# Tuning a nanobody against an SMP-30/Gluconolactonase/LRE-like protein

The target is an SMP-30/Gluconolactonase/LRE-like region domain-containing protein from Pseudomonadota, possibly just one domain of it. Its site spans helices, strands and loops, mixing hydrophobic side chains with polar and acidic ones.

Target sequence: MAQTLSLHTLAADNRFFAGTGGVSQENRHCGFAPGFLDQETGVVYLSCWADGRPAPVHALDGLPDHLILTRDAMGRVMAVKASVVAGFVRCGCFYTREQAACCLDRTH

Starting nanobody (VHH), 115 residues: EVQLVESGGGLVQAGESLRLSCAASGSSSNILAMGWYRQPPGKQREGVAAIYKTGRIIYAESVKGRFAISKANAKNTVYLQMNSLRPEDTAVYYCKVVGDYYHYWGQGTQVTVSS

The predicted pose of the binder on its target:
């Protein structure tokens, strides 16, 4: 089943996972950075602004063009490749929102 | 590899209840969380409820007080009790299972609530 990331799904997930450790402001102090995994390729991407600077939140406009399906008239990313999931990166490893939350529960 | 078997969907009238279940089977590693997402017609997927290995439970605001998530201990099965159903709860409901090194989605089960 394909899941397409958008600004709306990111906002909805931020509300759903709030308080668990599964949103950016809750886990960055434990070394997590917002990121994405392409499940088809296994490639992990840090979240970046459109200019390439690391973003402190999930930002779609910094994703490479080959992951982007559609843009609006202003050039903003509206849909990305369905295999892309949002999550977090720590020490080069990708964590879903649930996995990151559980790491916070088990860390010192 | 983990296989997910979802059941319990159907067509009901507003105000009625349904209970969804999702059994995770197969070669298992540590399951960290199980939960439910839904995709309403013509809309994007949204989280509904999740239960973590630690016992933490979360709900979408739109379902708090009406839906209850639970799990059967050693069976790796999660349930969603859906009470006071409304037409806006109409969606395909997907089970999600998250382990240390994997996350899997179920095939989805249709829930339709008519007024």
């Amino acid at each position: 089943m394909a899941q397409t990331l958008s600004l709306h799904t990111l906002a909805a997930d931020n509300r759903f996972f709030a308080g668990t450790g599964g949103v950016s402001q809750e886990n960055r102090h434990c070394g997590f950075a917002p990121g994405f995994l392409d499940q088809e390729t296994g490639v992990v991407y840090l979240s970046c602004w459109a200019d390439g600077r690391p973003a402190p939140v999930h930002a779609l406009d910094g994703l490479p063009d080959h992951l982007i399906l559609t843009r609006d008239a202003m050039g903003r990313v509206m849909a990305v490749k369905a295999s892309v999931v949002a999550g977090f990166v720590r020490c080069g490893c990708f964590y879903t929102r649930e996995q990151a939350a559980c790491c916070l529960d088990r860390t010192h | 590899e983990v296989q997910l078997v979802e059941s319990g969907g159907g067509l009901v009238q507003a105000g009625e209840s349904l209970r969804l279940s999702c059994a995770a089977s197969g070669s298992s590693s540590n399951i960290l969380a199980m939960g439910w997402y839904r995709q309403p017609p013509g809309k994007q997927r949204e989280g509904v409820a999740a239960i973590y290995k630690t016992g933490r439970i979360i709900y979408a605001e739109s379902v708090k007080g009406r839906f209850a998530i639970s799990k059967a201990n050693a069976k790796n099965t999660v349930y969603l009790q859906m009470n006071s159903l409304r037409p806006e709860d109409t969606a395909v409901y997907y089970c999600k299972v998250v382990g240390d090194y994997y996350h899997y989605w179920g095939q989805g089960t249709q829930v339709t609530v008519s007024s």

Every structure and binding outcome here is a computed prediction rather than a measurement. Each trial mutates the parent, meaning the best design so far. Numbering is sequential along each chain, with no antibody scheme, and residues belong to the binder unless marked as the target's.

## CDR2 and CDR1 at the target's helices

Q: How does Y52F/T54H fare against the target, compared with the starting design?

A: It is predicted to fare better. In CDR2, Y52 rests against target E98 and C102, whereas F52 reaches target F17 and T20 while staying on E98. H54 only grazes target D105, which T54 lies against. Shedding the hydroxyl may suit the ring to a partly hydrophobic surface, though neither mutation is tested alone. Both carry forward.

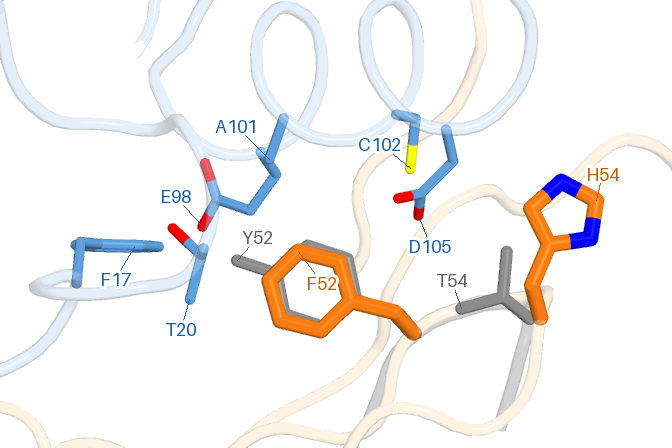
Y52F/T54H near target F17, T20, E98, C102 and D105, with old side chains gray, new ones orange and target residues blue. Dashes in these pictures mark polar contacts in a single prediction; the text follows the consensus of the predictions, so the two can differ.

Q: Tighter or looser binding after L32D?

A: Tighter, by prediction. In CDR1, leucine leans on target Q99 and C102. Aspartate gives up the cysteine contact but adds a hydrogen bond to the glutamine, whose amide plausibly prefers a polar partner. Elsewhere, Y102 settles onto target L37 and F94, while D100 loses its backbone hydrogen bond to target Q99. The parent is now L32D/Y52F/T54H.

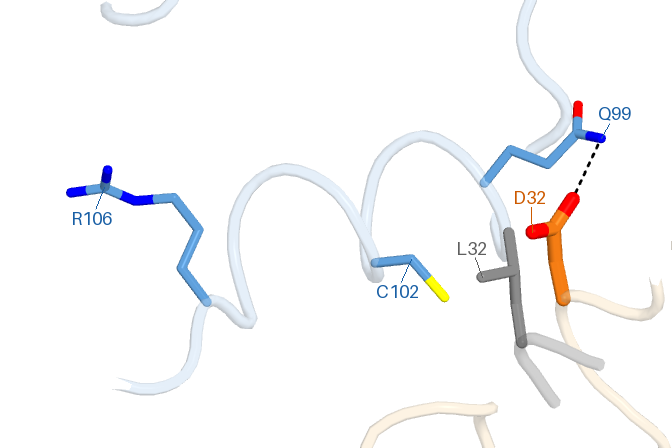
L32D beside target Q99, C102 and R106.

Q: Is A50V/I58P expected to gain affinity?

A: No, predicted affinity falls. Both positions lie in CDR2. V50 meets target F16 as alanine does, while P58 keeps target F16 and T20 but loses F17. D32 also slips off target Q99. Proline may cover the aromatic patch less well or strain the backbone, although valine could share the blame. The parent stays.

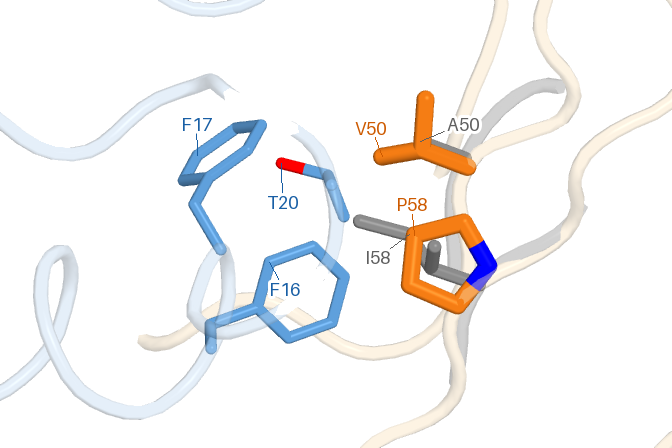
A50V/I58P with target F16, F17 and T20.

## CDR3 and CDR2 at the hydrophobic patches

Q: Is it true that Y102N would leave binding unaffected?

A: No, modelled binding drops. Y102 in CDR3 lies across target L37, F94 and T96, whereas asparagine finds no lasting contact. A short polar amide seems a poor replacement for a broad ring on this largely hydrophobic patch. Tyrosine is kept.

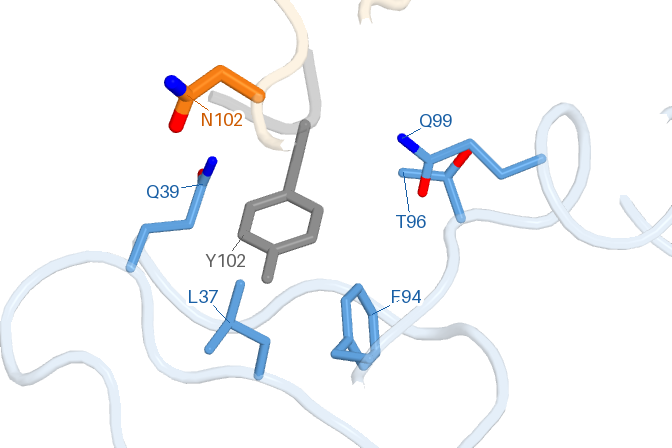
Y102N near target L37, F94 and T96.

Q: What's the verdict on I58L/Y101F?

A: Unfavourable, with weaker predicted binding. Leucine touches target F16, F17 and T20 just as isoleucine does, and CDR3 position 101 keeps its backbone hydrogen bond to target Q39. However, F52 loses target F17. Leucine's different branching may disturb that neighbouring contact, but the two mutations are not separated here. Neither is kept.

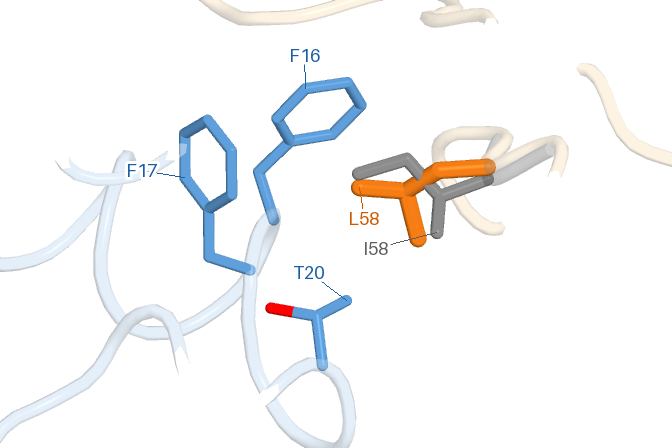
I58L against target F16, F17 and T20.

## Around the target's E98 to C102 helix

Q: How would D32K/V98E change the interaction with the target?

A: It is predicted to weaken it greatly. K32 touches target C102 in place of aspartate's hydrogen bond to target Q99. In CDR3, V98 sits against target T96, E98 and Q99. Glutamate keeps those contacts and hydrogen bonds to the threonine, but brings its negative charge close to target E98. Repulsion and the lost bond could both contribute, and the pair is dropped.

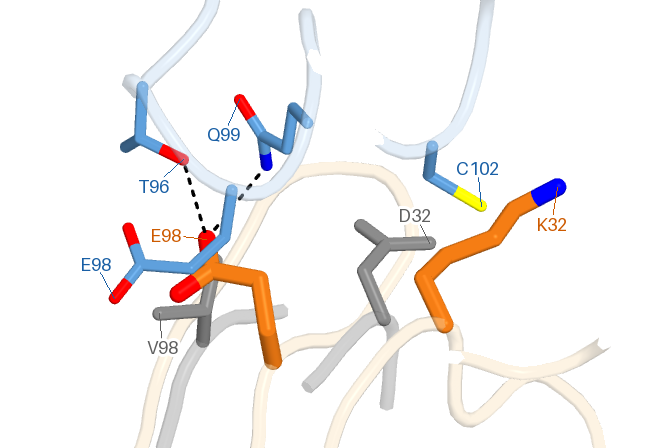
D32K/V98E with target T96, E98, Q99 and C102.

Q: How does K53W/Y59N fare compared with the parent?

A: Far worse, by prediction. In CDR2, tryptophan keeps lysine's contact with target C102 and adds target R106, while position 59 only brushes target F16 before and after. F52 loses target F17, but H54 gains a hydrogen bond to target D105. These contacts do not explain so large a drop. The parent stands.

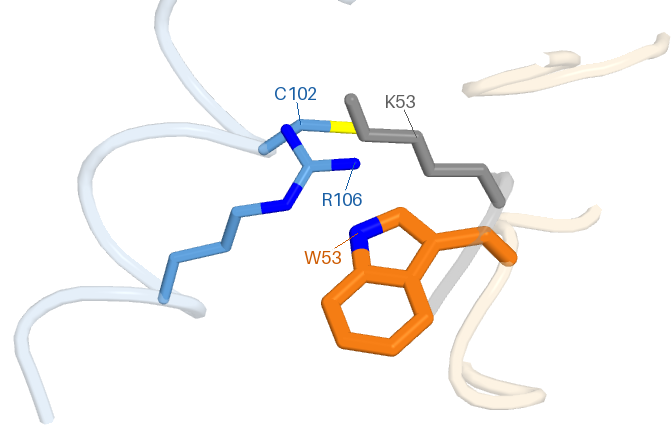
K53W beside target C102 and R106.

## The target's strands and the surface facing CDR2

Q: Does I58L/H103Y make binding tighter or looser?

A: Looser, in the model. H103 in CDR3 hydrogen bonds to target Q39 and touches target V85. Tyrosine keeps the valine contact, adds target T96 and bonds to target E98 instead. L58 retains isoleucine's partners, yet F52 again leaves target F17. Either mutation could account for the decline, and neither carries forward.

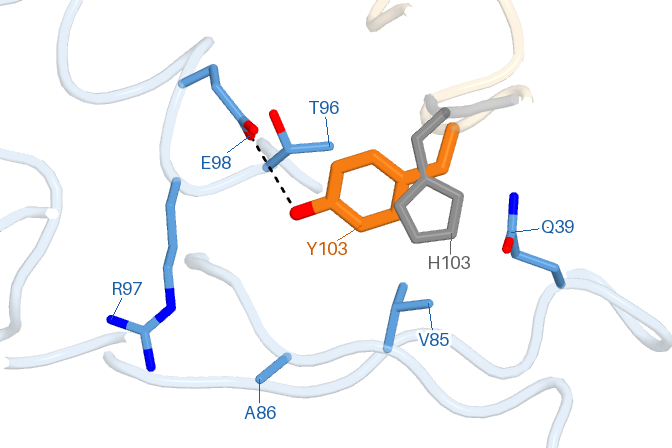
H103Y among target Q39, V85, T96 and E98.

Q: Is Y102F predicted to be a gain-of-affinity mutation?

A: No, it reduces computed affinity. Only a hydroxyl is removed, but the ring leaves target L37, F94 and T96 and merely skims target Q99. The hydroxyl may help seat the ring, although no hydrogen bond from it is evident. The parent keeps Y102.

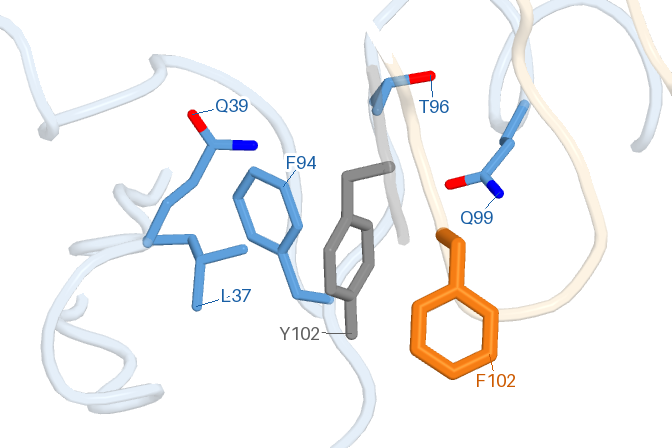
Y102F near target L37, F94, T96 and Q99.

Q: Would binding be unaffected by I58L/Y102F?

A: No, it is expected to drop sharply. F102 again leaves tyrosine's patch, this time just grazing target Q39. L58 still meets target F16, F17 and T20, while F52 loses target F17. Since Y102F alone costs less, leucine appears to add a penalty of its own. Both are discarded.

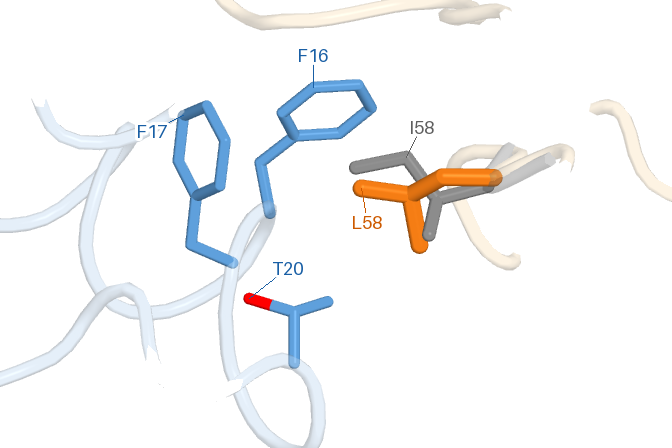
I58L beside target F16, F17 and T20.

Q: What's the verdict on Y102T?

A: Unfavourable, as modelled binding weakens. Threonine gives up target L37, F94 and T96 and hydrogen bonds to target Q39, while H103 loses its own bond to that glutamine. The new bond thus seems only to replace an old one, leaving the lost ring contacts uncompensated. The parent is unchanged.

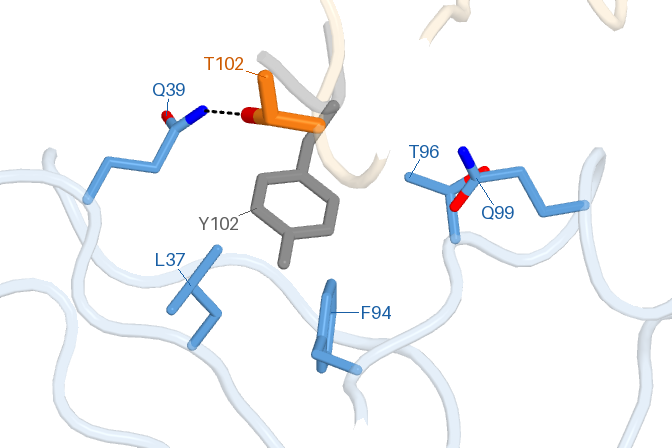
Y102T with target L37, Q39, F94 and T96.

Q: How would R56Y/H103A alter the interaction?

A: It would weaken it severely, according to the prediction. In the parent, R56 in CDR2 forms a salt bridge with target D105 and hydrogen bonds to the backbone of target G19 and T20, while H103 engages target Q39 and V85. Tyrosine lacks arginine's charge, and alanine's side chain cannot hydrogen bond. Those losses are plausible causes, but the variant cannot be placed reliably, so its contacts are unknown. It is set aside.

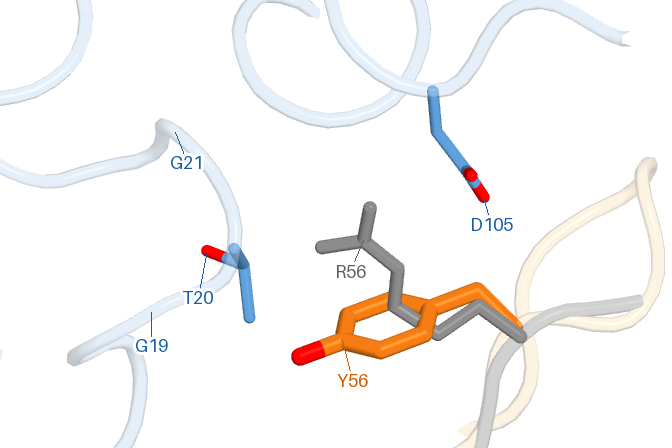
R56Y overlaid on the parent's pose, near target G19, T20, G21 and D105.

Q: Briefly, how does I58E/Y101F compare with the parent?

A: It is predicted to fare much worse. E58 keeps target T20 but loses F16 and F17, probably because a carboxylate suits those rings poorly. F101 loses the backbone hydrogen bond to target Q39, and Y102 comes off target L37 and F94. That bond survives in I58L/Y101F, so Y101F does not always break it. The parent remains.

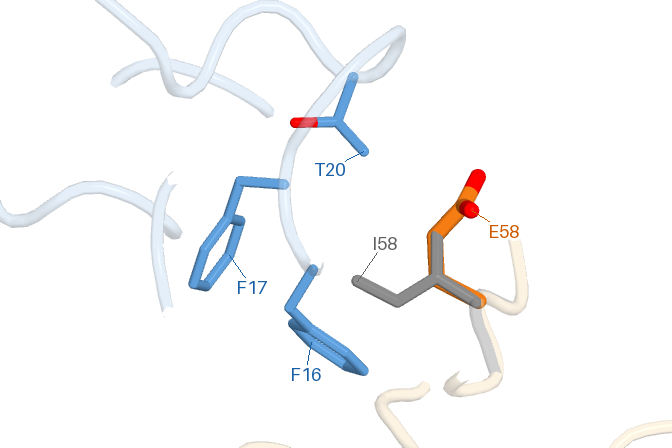
I58E facing target F16, F17 and T20.

Q: Tighter or looser binding after I58L/Y102W?

A: Much looser, as modelled. L58 keeps the same partners, but W102 makes no stable contact in place of tyrosine's. The binder shifts, F52 leaves target F17, and R56 loses its salt bridge to target D105. The bulkier ring may not fit, though leucine may contribute too. Neither is retained.

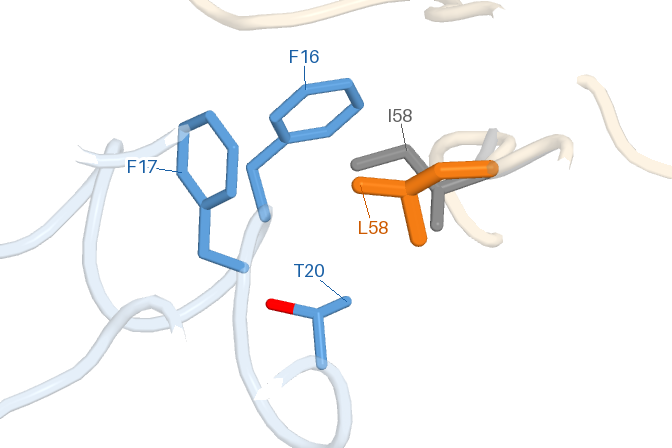
I58L next to target F16, F17 and T20.

Q: Does Y102M raise predicted affinity?

A: No, predicted affinity falls steeply. Methionine holds none of tyrosine's contacts with target L37, F94 and T96. Hydrophobicity alone appears insufficient, though the contacts do not show why methionine fares worse than asparagine. Y102 stays.

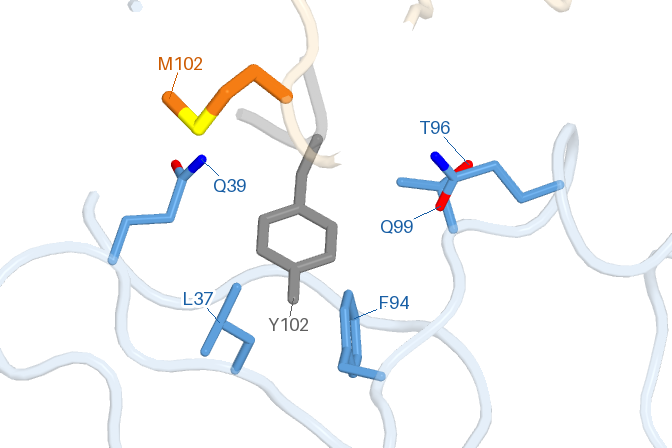
Y102M near target L37, F94 and T96.

## Along the target's T96 to T107 stretch

Q: Is it true that V98A would leave binding as it is?

A: No, computed binding drops a great deal. Alanine still touches target E98 but loses target T96 and Q99. G99 also loses its backbone hydrogen bond to target Q99, and Y102 leaves target L37 and F94. This single mutation suggests that valine both fills space and braces the rest of CDR3. Valine is kept.

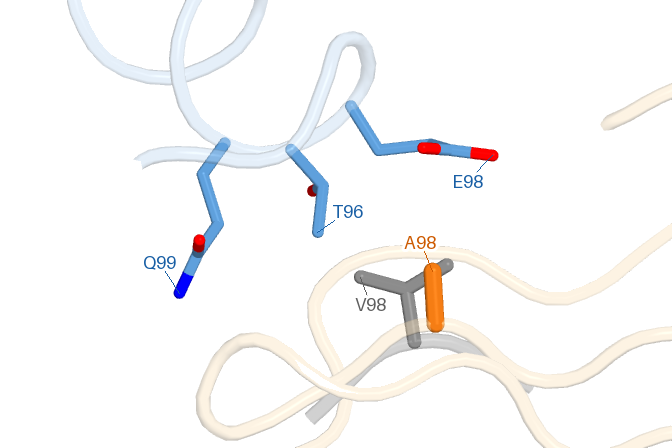
V98A against target T96, E98 and Q99.

Q: What's the verdict on H54D/Y102W?

A: Very unfavourable, with far weaker predicted binding. In the parent, H54 lightly touches target C102, D105 and T107, and Y102 covers target L37, F94 and T96. The variant has no dependable modelled placement, so any cause is tentative. Aspartate might repel target D105, and tryptophan might fail to seat. The pair is not carried forward.

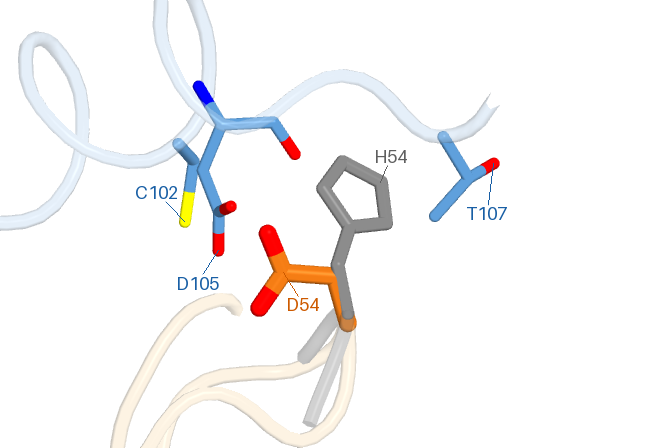
H54D overlaid on the parent's pose, beside target C102, D105 and T107.

## The whole interface

The best design is L32D/Y52F/T54H. It is predicted to bind better than the start, and its interface is modelled with confidence.

Final sequence: EVQLVESGGGLVQAGESLRLSCAASGSSSNIDAMGWYRQPPGKQREGVAAIFKHGRIIYAESVKGRFAISKANAKNTVYLQMNSLRPEDTAVYYCKVVGDYYHYWGQGTQVTVSS

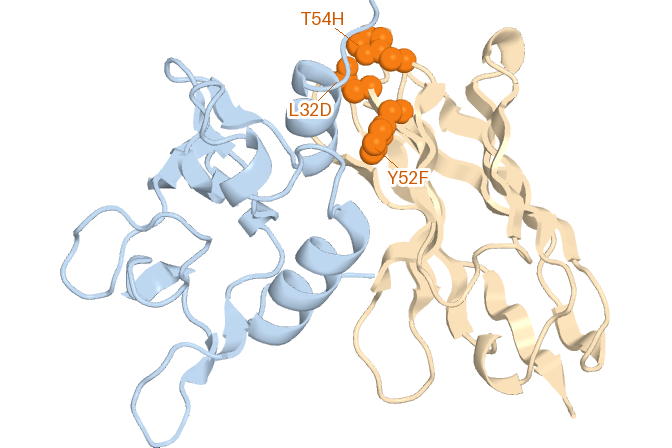
The final complex, with the target pale blue, the binder pale orange and the L32D/Y52F/T54H side chains as orange spheres.

In CDR1 and CDR2, the predictions favor aspartate at 32 to hydrogen bond with target Q99, isoleucine at 58 on target F16 and F17, and phenylalanine at 52 between target F17 and the helix bearing target E98. The support for F52 is shared with H54. Arginine at 56 appears well matched to target D105 and the nearby loop backbone, although it is never mutated alone.

In CDR3, they favor valine at 98 and specifically tyrosine at 102, lying over target L37, F94 and T96. H103 supplies a hydrogen bond to target Q39, and K96, which is untested, pairs with target E98.

The predictions argue against shrinking V98 or replacing Y102, even with another aromatic residue. Paired mutations also caution against leucine, proline or glutamate at 58, and against acidic side chains beside target E98 or D105. This target appears to reward exact shape, so chemical similarity or an extra contact is no assurance of better predicted binding.